# Mutating a nanobody against a bacterial plasmid stabilization protein

The target, a bacterial plasmid stabilization protein: MRRSTNTRLSIVSRYYTLSAKAQRDIHSIAKQSMANFGEMQTREYVTGLKEVLGGLAINPDKGKSFTNKSDQREYCYLRYMSHVVYYRQRERDIFIIRILHRRMLPERHL

The starting nanobody, numbered sequentially like the target: EVQLLESGGGLVQAGDSLRLSCAASGRTFSNYDTGWFRQAPGKEREFVAAIEVIIEITYYADSVKGRFTISRDNAKNTVYLQMNSLKPEDTAIYYCAAINAWVVSDIYSASSYAYWGQGTQVTVSS

In silico complex, binder last:
Amino acid sequence: MRRSTNTRLSIVSRYYTLSAKAQRDIHSIAKQSMANFGEMQTREYVTGLKEVLGGLAINPDKGKSFTNKSDQREYCYLRYMSHVVYYRQRERDIFIIRILHRRMLPERHL
Amino acid sequence: EVQLLESGGGLVQAGDSLRLSCAASGRTFSNYDTGWFRQAPGKEREFVAAIEVIIEITYYADSVKGRFTISRDNAKNTVYLQMNSLKPEDTAIYYCAAINAWVVSDIYSASSYAYWGQGTQVTVSS
């Protein structure tokens, strides 16, 4: 089990877990951002994304929900700038499924 | 969890170069930022350099900037510290350390790092 990381206080009872696809999504986002906007803008974008994910673990009700017709499952989502974080709430964490550009259709990619 | 193993330390003369390696085993290295710290006798462990995995931004302590270069080879799950123009003041045990890349943290602070290697000795004689 992942420990409470680093210097963060252990005041939260929840944490987040990234799917393998979500991890690849973030790497792709960062690579594209480096190419288009450079290091400083990319650092700000990625740091902000990490803050959003951490905040979502503390308060997972911040997002909205929908039912995906293709699998009949409920998904939650929250917009961060040009991207949408898709997640599910689980008993002890939130599970980050994908982080997709806001113009992408989630049902094709979940 | 990740296990880290440093190598490449040794005894060299002032002005020489050394290349340290930090090899990760068994786990996905792509989830971790990597830092190098050093500890001289009687001193606290101090930050040397770090590299982020997501965007490969590099960080250096002022005392090593321009002389040391950190790099990452993802195919080998290895981070390197190229140390040029070594000075007697660089003598220390060098530790590599890893921190979850997906959590906001202070990359300069040793207390932020969850996983540590056992260290490799670098001795620079005058």

All structures and outcomes here are computed predictions, not measurements.

## p.Asn100Gln

The mutation p.Asn100Gln, in the binder's CDR3 loop, is predicted to weaken binding. Glutamine keeps the amide and adds one carbon of reach. Neither this candidate nor the starting design settles into a reliable pose, so contacts cannot explain the loss. The starting design remains the running best.

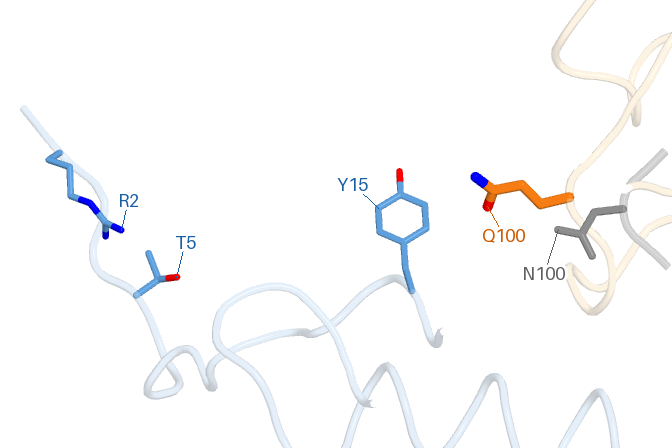
The p.Asn100Gln site with target Arg2, Thr5 and Tyr15, showing the old side chain in gray, the new one in orange and target residues in blue. Throughout, dashed lines are the polar contacts of just the one model drawn; some don't hold up in repeat predictions, and the text doesn't count them.

## p.Ser112Asp

With p.Ser112Asp in CDR3, the binder is expected to bind about as well as before. A negative charge replaces a small hydroxyl side chain, but the binder's placement on the target stays uncertain. Ser112 is kept.

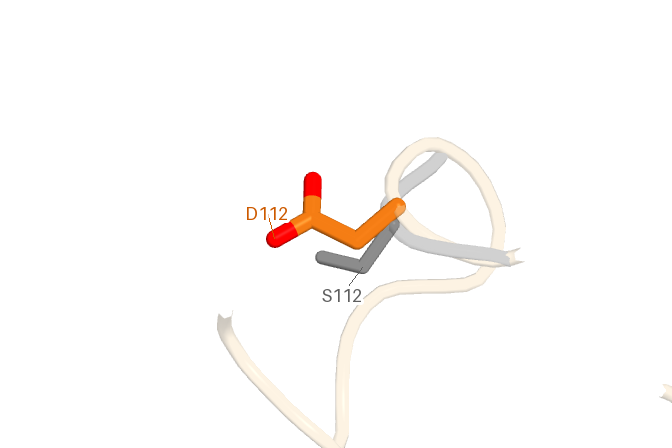
The p.Ser112Asp site, with the old binder laid onto the new pose and no target residue near enough to draw.

## p.Ser112Gly

Calculations indicate that p.Ser112Gly is roughly neutral toward complex formation. Glycine removes the side chain and frees the backbone, again without producing a dependable pose. Neither charge nor flexibility here seems to supply what the starting design lacks, and serine stays.

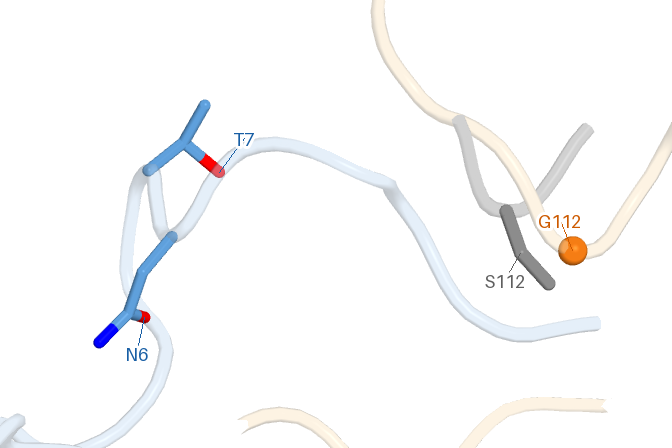
The p.Ser112Gly site with target Asn6 and Thr7.

## p.Val103Tyr

Judged against the running best, the predicted effect of p.Val103Tyr in CDR3 is a large improvement. With valine there is no reliable pose. The binder's Tyr103 now packs against the target's strand residue Tyr16 and hydrogen-bonds to its backbone.

Tyrosine combines a broad ring with a polar tip, which probably suits a strand offering both an aromatic side chain and available backbone groups. This candidate becomes the running best.

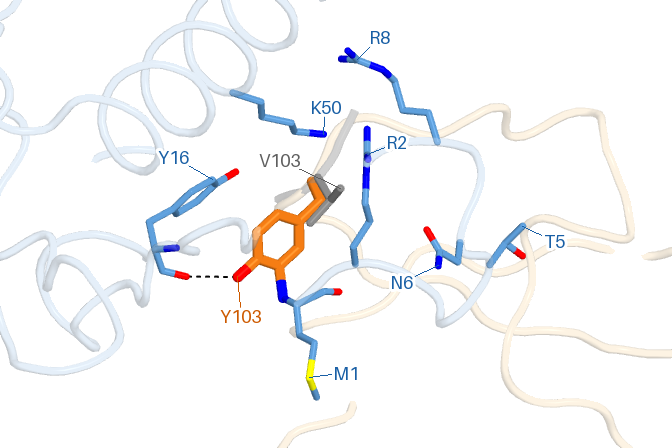
The p.Val103Tyr site, with target residues including Arg8, Tyr16 and Lys50.

## p.Tyr103His and p.Ser112Gly

Together, p.Tyr103His and p.Ser112Gly in CDR3 are predicted to weaken binding greatly. The pose becomes uncertain. The binder's Tyr103 had packed and hydrogen-bonded at target Tyr16, whereas Ser112 had no lasting contact. The shorter histidine is therefore the likelier cause, although the pair does not isolate it. Both mutations are dropped.

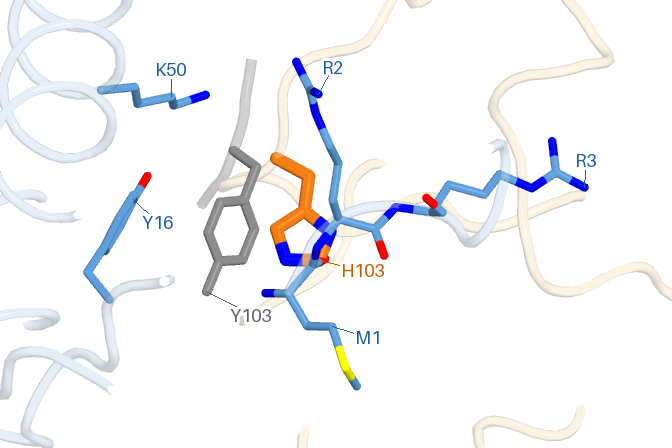
The p.Tyr103His site laid onto the earlier pose, with target residues including Tyr16 and Lys50.

## p.Tyr113Lys

With p.Tyr113Lys in CDR3, the binder is expected to bind much worse. No trustworthy pose remains, yet Tyr113 has no persistent target contact to lose. Its ring may support the loop in a way that a flexible, charged lysine cannot. Tyr113 is retained.

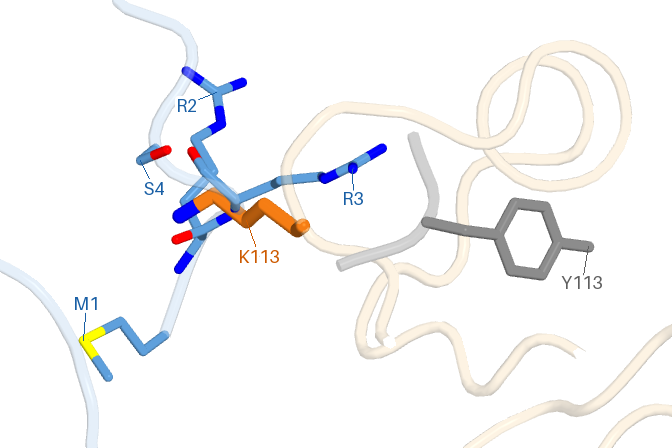
The p.Tyr113Lys site laid onto the earlier pose, with target Met1, Arg2, Arg3 and Ser4.

## p.Ile55Tyr and p.Ile57Thr

Calculations indicate that p.Ile55Tyr and p.Ile57Thr, both in CDR2, together favor complex formation. The binder's Ile55 had packed against target Ala30 and Thr42; in a shifted pose, Tyr55 lies against Arg43 and Val46. The binder's Ile57 had rested on target Glu39 and Arg43, and Thr57 now hydrogen-bonds to Arg43. Elsewhere, binder Glu52 gains a salt bridge with Arg43, while binder Ile54 loses its packing on target Ile26.

A hydroxyl plausibly suits this charged helical patch better than bare hydrocarbon, and a ring can lie along an arginine side chain. Neither mutation can be credited alone, and both enter the running best.

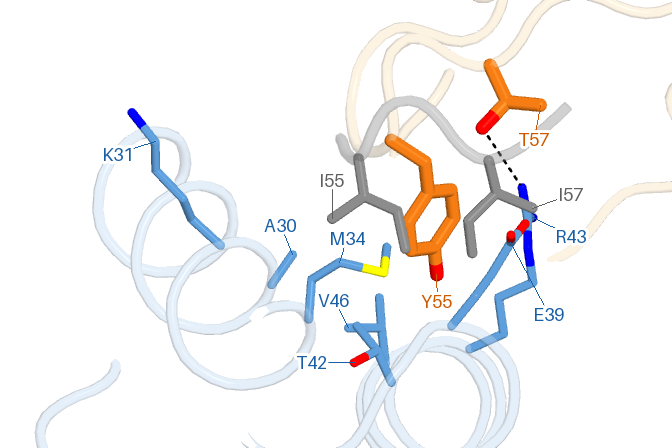
The p.Ile55Tyr and p.Ile57Thr sites, with target residues including Ala30, Glu39, Thr42, Arg43 and Val46.

## p.Trp102Phe

Against the running best, the predicted effect of p.Trp102Phe in CDR3 is a large reduction in binding. The binder's Trp102 packs against target Leu18, Gln23, Ile26 and His27, and its backbone hydrogen-bonds to Tyr16. Phenylalanine keeps that bond and the packing on Ile26 and His27, but loses Leu18 and Gln23 as the pose shifts. The smaller ring seems unable to span strand and helix, so Trp102 stays.

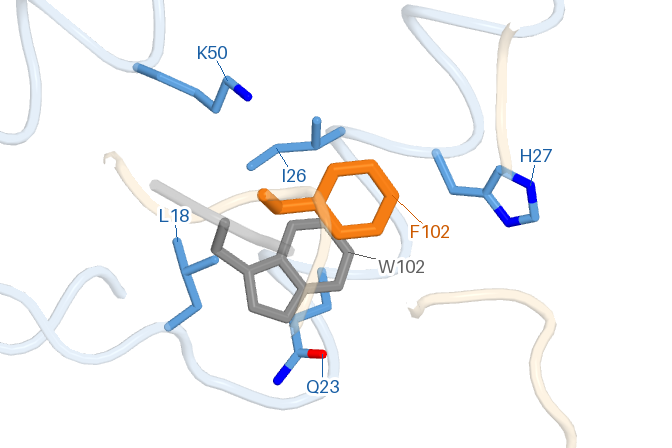
The p.Trp102Phe site with target Leu18, Gln23, Ile26, His27 and Lys50.

## p.Ser30Pro

The mutation p.Ser30Pro in CDR1 is predicted to strengthen binding greatly. Serine has no consistent target contact, whereas proline packs against the target's His27. Other binder residues gain too: Asn31 meets target Gln23, and Ile54 packs on target His27 and Lys31.

Proline offers a small nonpolar ring and restricts the backbone, so it may both cover the histidine and steady the loop beside the helix. This candidate is the new running best.

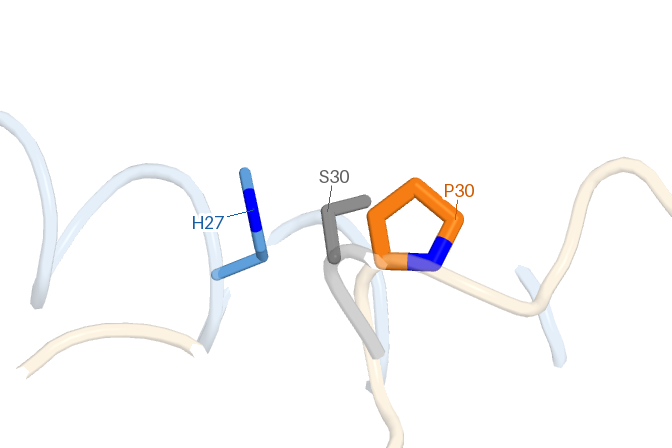
The p.Ser30Pro site with target His27, the old binder laid onto the new pose.

## p.Trp102Tyr

With p.Trp102Tyr in place, the binder is expected to bind far worse. In the running best, its Trp102 packs against target Leu18, Gln23, Ile26, His27 and now Val46. Tyrosine leaves no reliable pose. As with phenylalanine, a single ring probably covers too little of this largely nonpolar site, and the mutation is set aside.

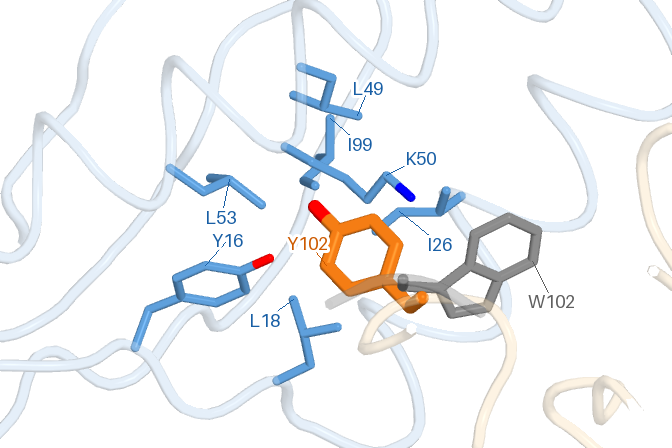
The p.Trp102Tyr site laid onto the earlier pose, with target residues including Tyr16, Leu18, Ile26 and Lys50.

## p.Tyr103Phe

Calculations indicate that p.Tyr103Phe strongly disfavors complex formation. The binder's Tyr103 now packs on target Tyr16 and Leu18, and its hydrogen bond goes to the backbone of Leu18. Phenylalanine lacks only the hydroxyl, yet the pose becomes uncertain. This suggests that the hydrogen bond matters and that ring packing alone is insufficient. Tyr103 is kept.

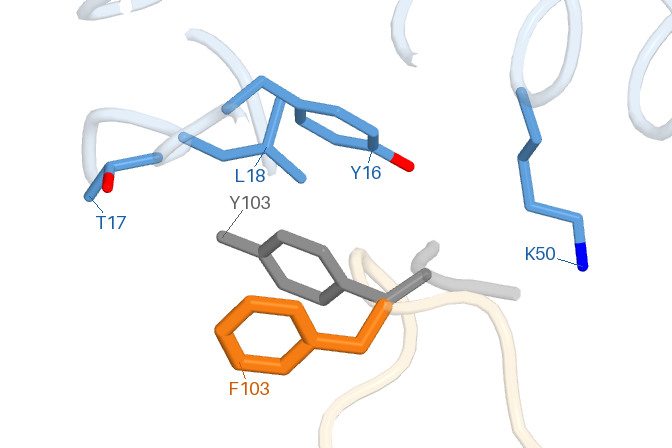
The p.Tyr103Phe site laid onto the earlier pose, with target Tyr16, Thr17, Leu18 and Lys50.

## p.Ser105Phe

Compared with the running best, the predicted effect of p.Ser105Phe in CDR3 is a large loss. Serine makes no lasting target contact, and phenylalanine only grazes target Tyr16 and Leu18. Meanwhile the pose shifts, and binder Ile54 loses its packing on target Lys31. The added bulk seems to disturb the fit while offering little in return, so Ser105 stays.

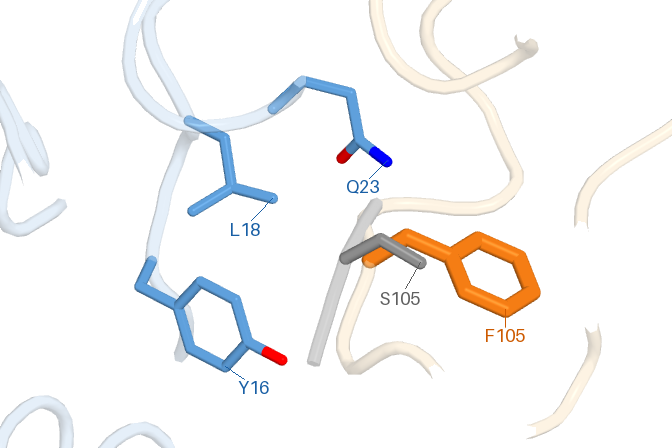
The p.Ser105Phe site with target Tyr16, Leu18 and Gln23, the old binder laid onto the new pose.

## p.Trp102Ser

The mutation p.Trp102Ser is predicted to weaken binding severely. Serine removes the ring system that packs between the target's Leu18 and its helices, and no dependable pose is found. Together with phenylalanine and tyrosine, this points to a need for tryptophan's full surface. The running best is unchanged.

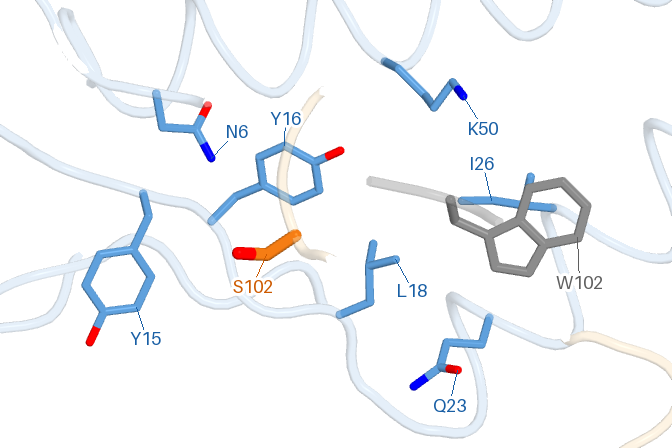
The p.Trp102Ser site laid onto the earlier pose, with target residues including Tyr16, Leu18, Gln23 and Ile26.

## p.Thr57His

With p.Thr57His in CDR2, the binder is expected to bind much worse. Its Thr57 hydrogen-bonds to both Glu39 and Arg43 of the target in the running best, while histidine leaves the placement unresolved. Histidine can form hydrogen bonds too, but its larger ring probably cannot match the geometry of a compact hydroxyl. Thr57 is retained.

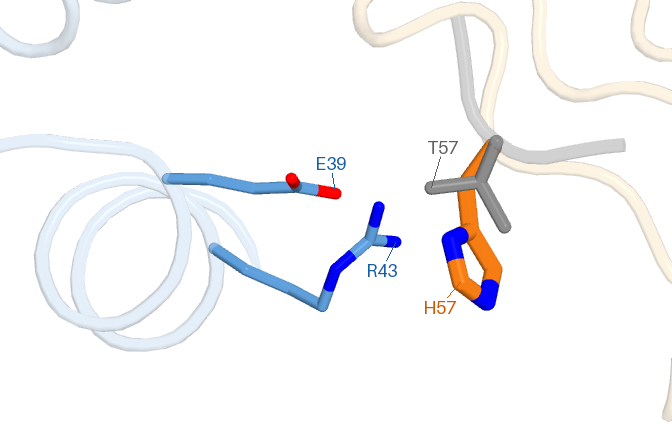
The p.Thr57His site with target Glu39 and Arg43.

## p.Asp106Trp

Calculations indicate that p.Asp106Trp in CDR3 strongly disfavors complex formation. The pose loses its definition, although Asp106 makes no sustained target contact, so the contacts offer no explanation. Exchanging a small acid for a bulky ring might alter the loop carrying binder Trp102 and Tyr103. The mutation is dropped.

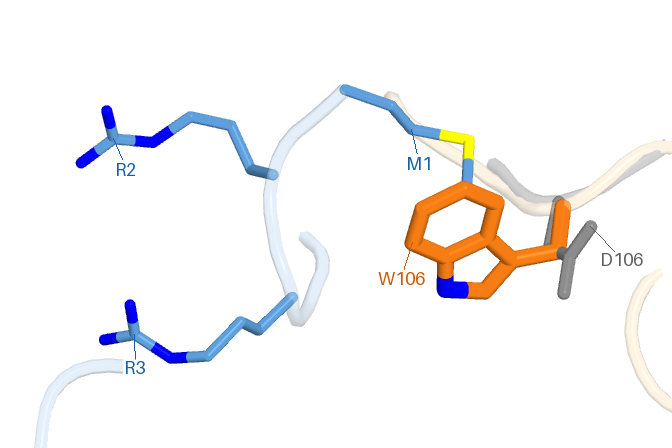
The p.Asp106Trp site laid onto the earlier pose, with target Met1, Arg2 and Arg3.

## p.Tyr59Trp

Judged against the running best, the predicted effect of p.Tyr59Trp in CDR2 is a large reduction in binding. The binder's Tyr59 only brushes target Arg43, and tryptophan yields no reliable pose. So light a contact hardly explains the loss, though a wider ring might crowd the polar network around Arg43. Tyr59 stays.

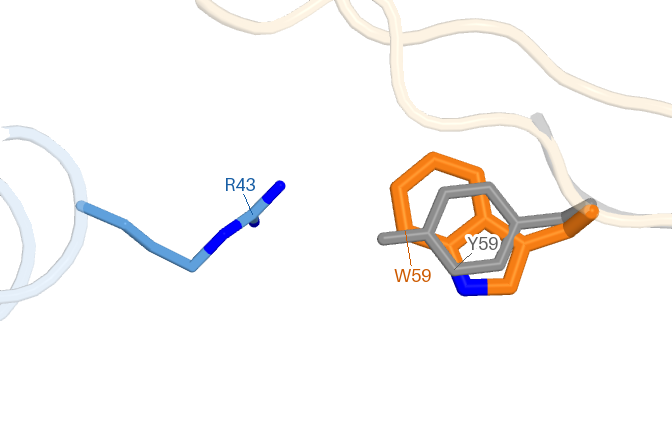
The p.Tyr59Trp site laid onto the earlier pose, with target Arg43.

## p.Ile54Phe and p.Tyr103Phe

Combining p.Ile54Phe in CDR2 with p.Tyr103Phe in CDR3 is predicted to weaken binding greatly. The binder's Ile54 had packed along target His27, Ala30, Lys31 and Met34, and Tyr103 had held the target strand at Tyr16 and Leu18. The pose is now uncertain. Because p.Tyr103Phe does this alone, the candidate says little about phenylalanine at position 54. Neither mutation is carried forward.

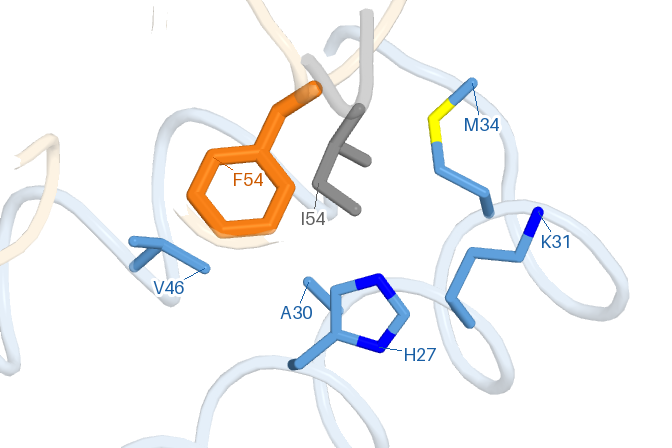
The p.Ile54Phe site laid onto the earlier pose, with target His27, Ala30, Lys31, Met34 and Val46.

## p.Tyr103Asp and p.Asp106Ser

With p.Tyr103Asp and p.Asp106Ser in CDR3, the binder is expected to bind far worse. No trustworthy pose emerges. Aspartate lacks the ring and reach with which Tyr103 packs on target Tyr16 and Leu18 and bonds to the Leu18 backbone. That could suffice, but a contribution from position 106, despite its lack of stable contacts, cannot be excluded. Both mutations are dropped.

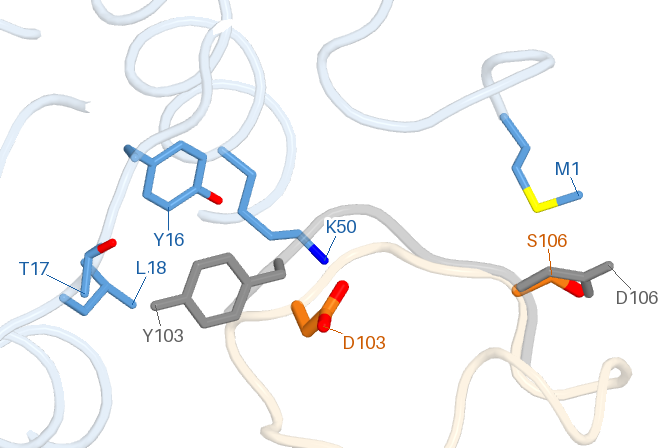
The p.Tyr103Asp and p.Asp106Ser sites laid onto the earlier pose, with target residues including Tyr16, Thr17 and Leu18.

## p.Thr57Leu

Calculations indicate that p.Thr57Leu strongly disfavors complex formation. Leucine cannot make threonine's side-chain hydrogen bonds to target Glu39 and Arg43. The binder adopts a different pose, with Leu57 against target Arg43, Val46 and Thr47. This packing apparently does not compensate and, as with histidine, the result suggests that a small polar residue fits best. Thr57 is kept.

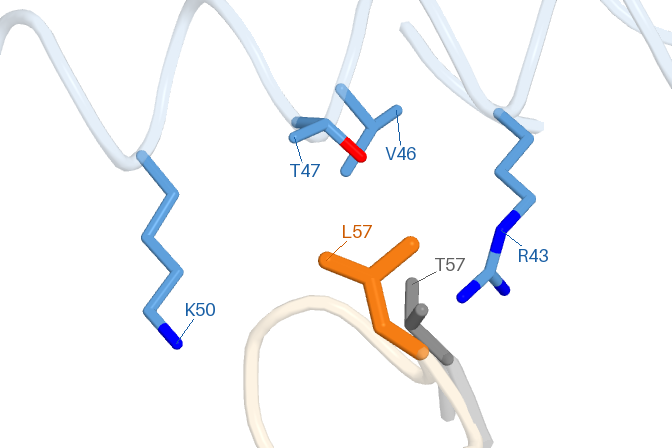
The p.Thr57Leu site with target Arg43, Val46, Thr47 and Lys50, the old binder laid onto the new pose.

## The resulting design

The best design overall carries p.Ser30Pro, p.Ile55Tyr, p.Ile57Thr and p.Val103Tyr. It is predicted to bind far better than the starting design, with a confidently modelled interface.

Its sequence: EVQLLESGGGLVQAGDSLRLSCAASGRTFPNYDTGWFRQAPGKEREFVAAIEVIYETTYYADSVKGRFTISRDNAKNTVYLQMNSLKPEDTAIYYCAAINAWYVSDIYSASSYAYWGQGTQVTVSS

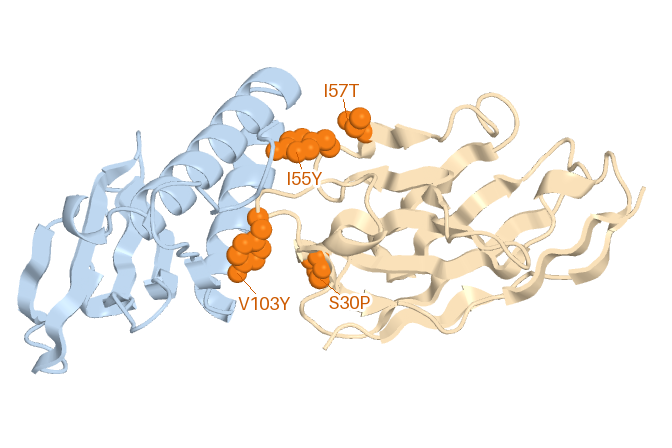
The whole final complex, with the target in pale blue, the binder in pale orange and side chains that differ from the start as orange spheres.

## What this target wants from a binder

The predictions favor an aromatic anchor in CDR3. The binder's Trp102 spans target Leu18, Gln23, Ile26, His27 and Val46, with a backbone hydrogen bond to Tyr16. Beside it, Tyr103 appears to need both ring and hydroxyl to engage target Tyr16 and Leu18. Binder Asn100 hydrogen-bonds to target Gln23, and the backbone of binder Ala101 to target Lys50.

Along the target helix from Gln23 to Met34, the predictions favor close packing, supplied by binder Pro30, Asn31 and Ile54. Around target Glu39 and Arg43, they favor complementary polar groups: an acid at binder position 52 and a compact hydroxyl at 57. Binder Tyr55, tested only alongside Thr57, covers target Met34, Glu39, Thr42 and Arg43.

The predictions argue against shrinking Trp102, removing the hydroxyl of Tyr103, placing larger residues at 57, or adding bulky rings at 59, 105 or 106. Even binder residues without lasting target contacts, such as Tyr113, can be costly to replace.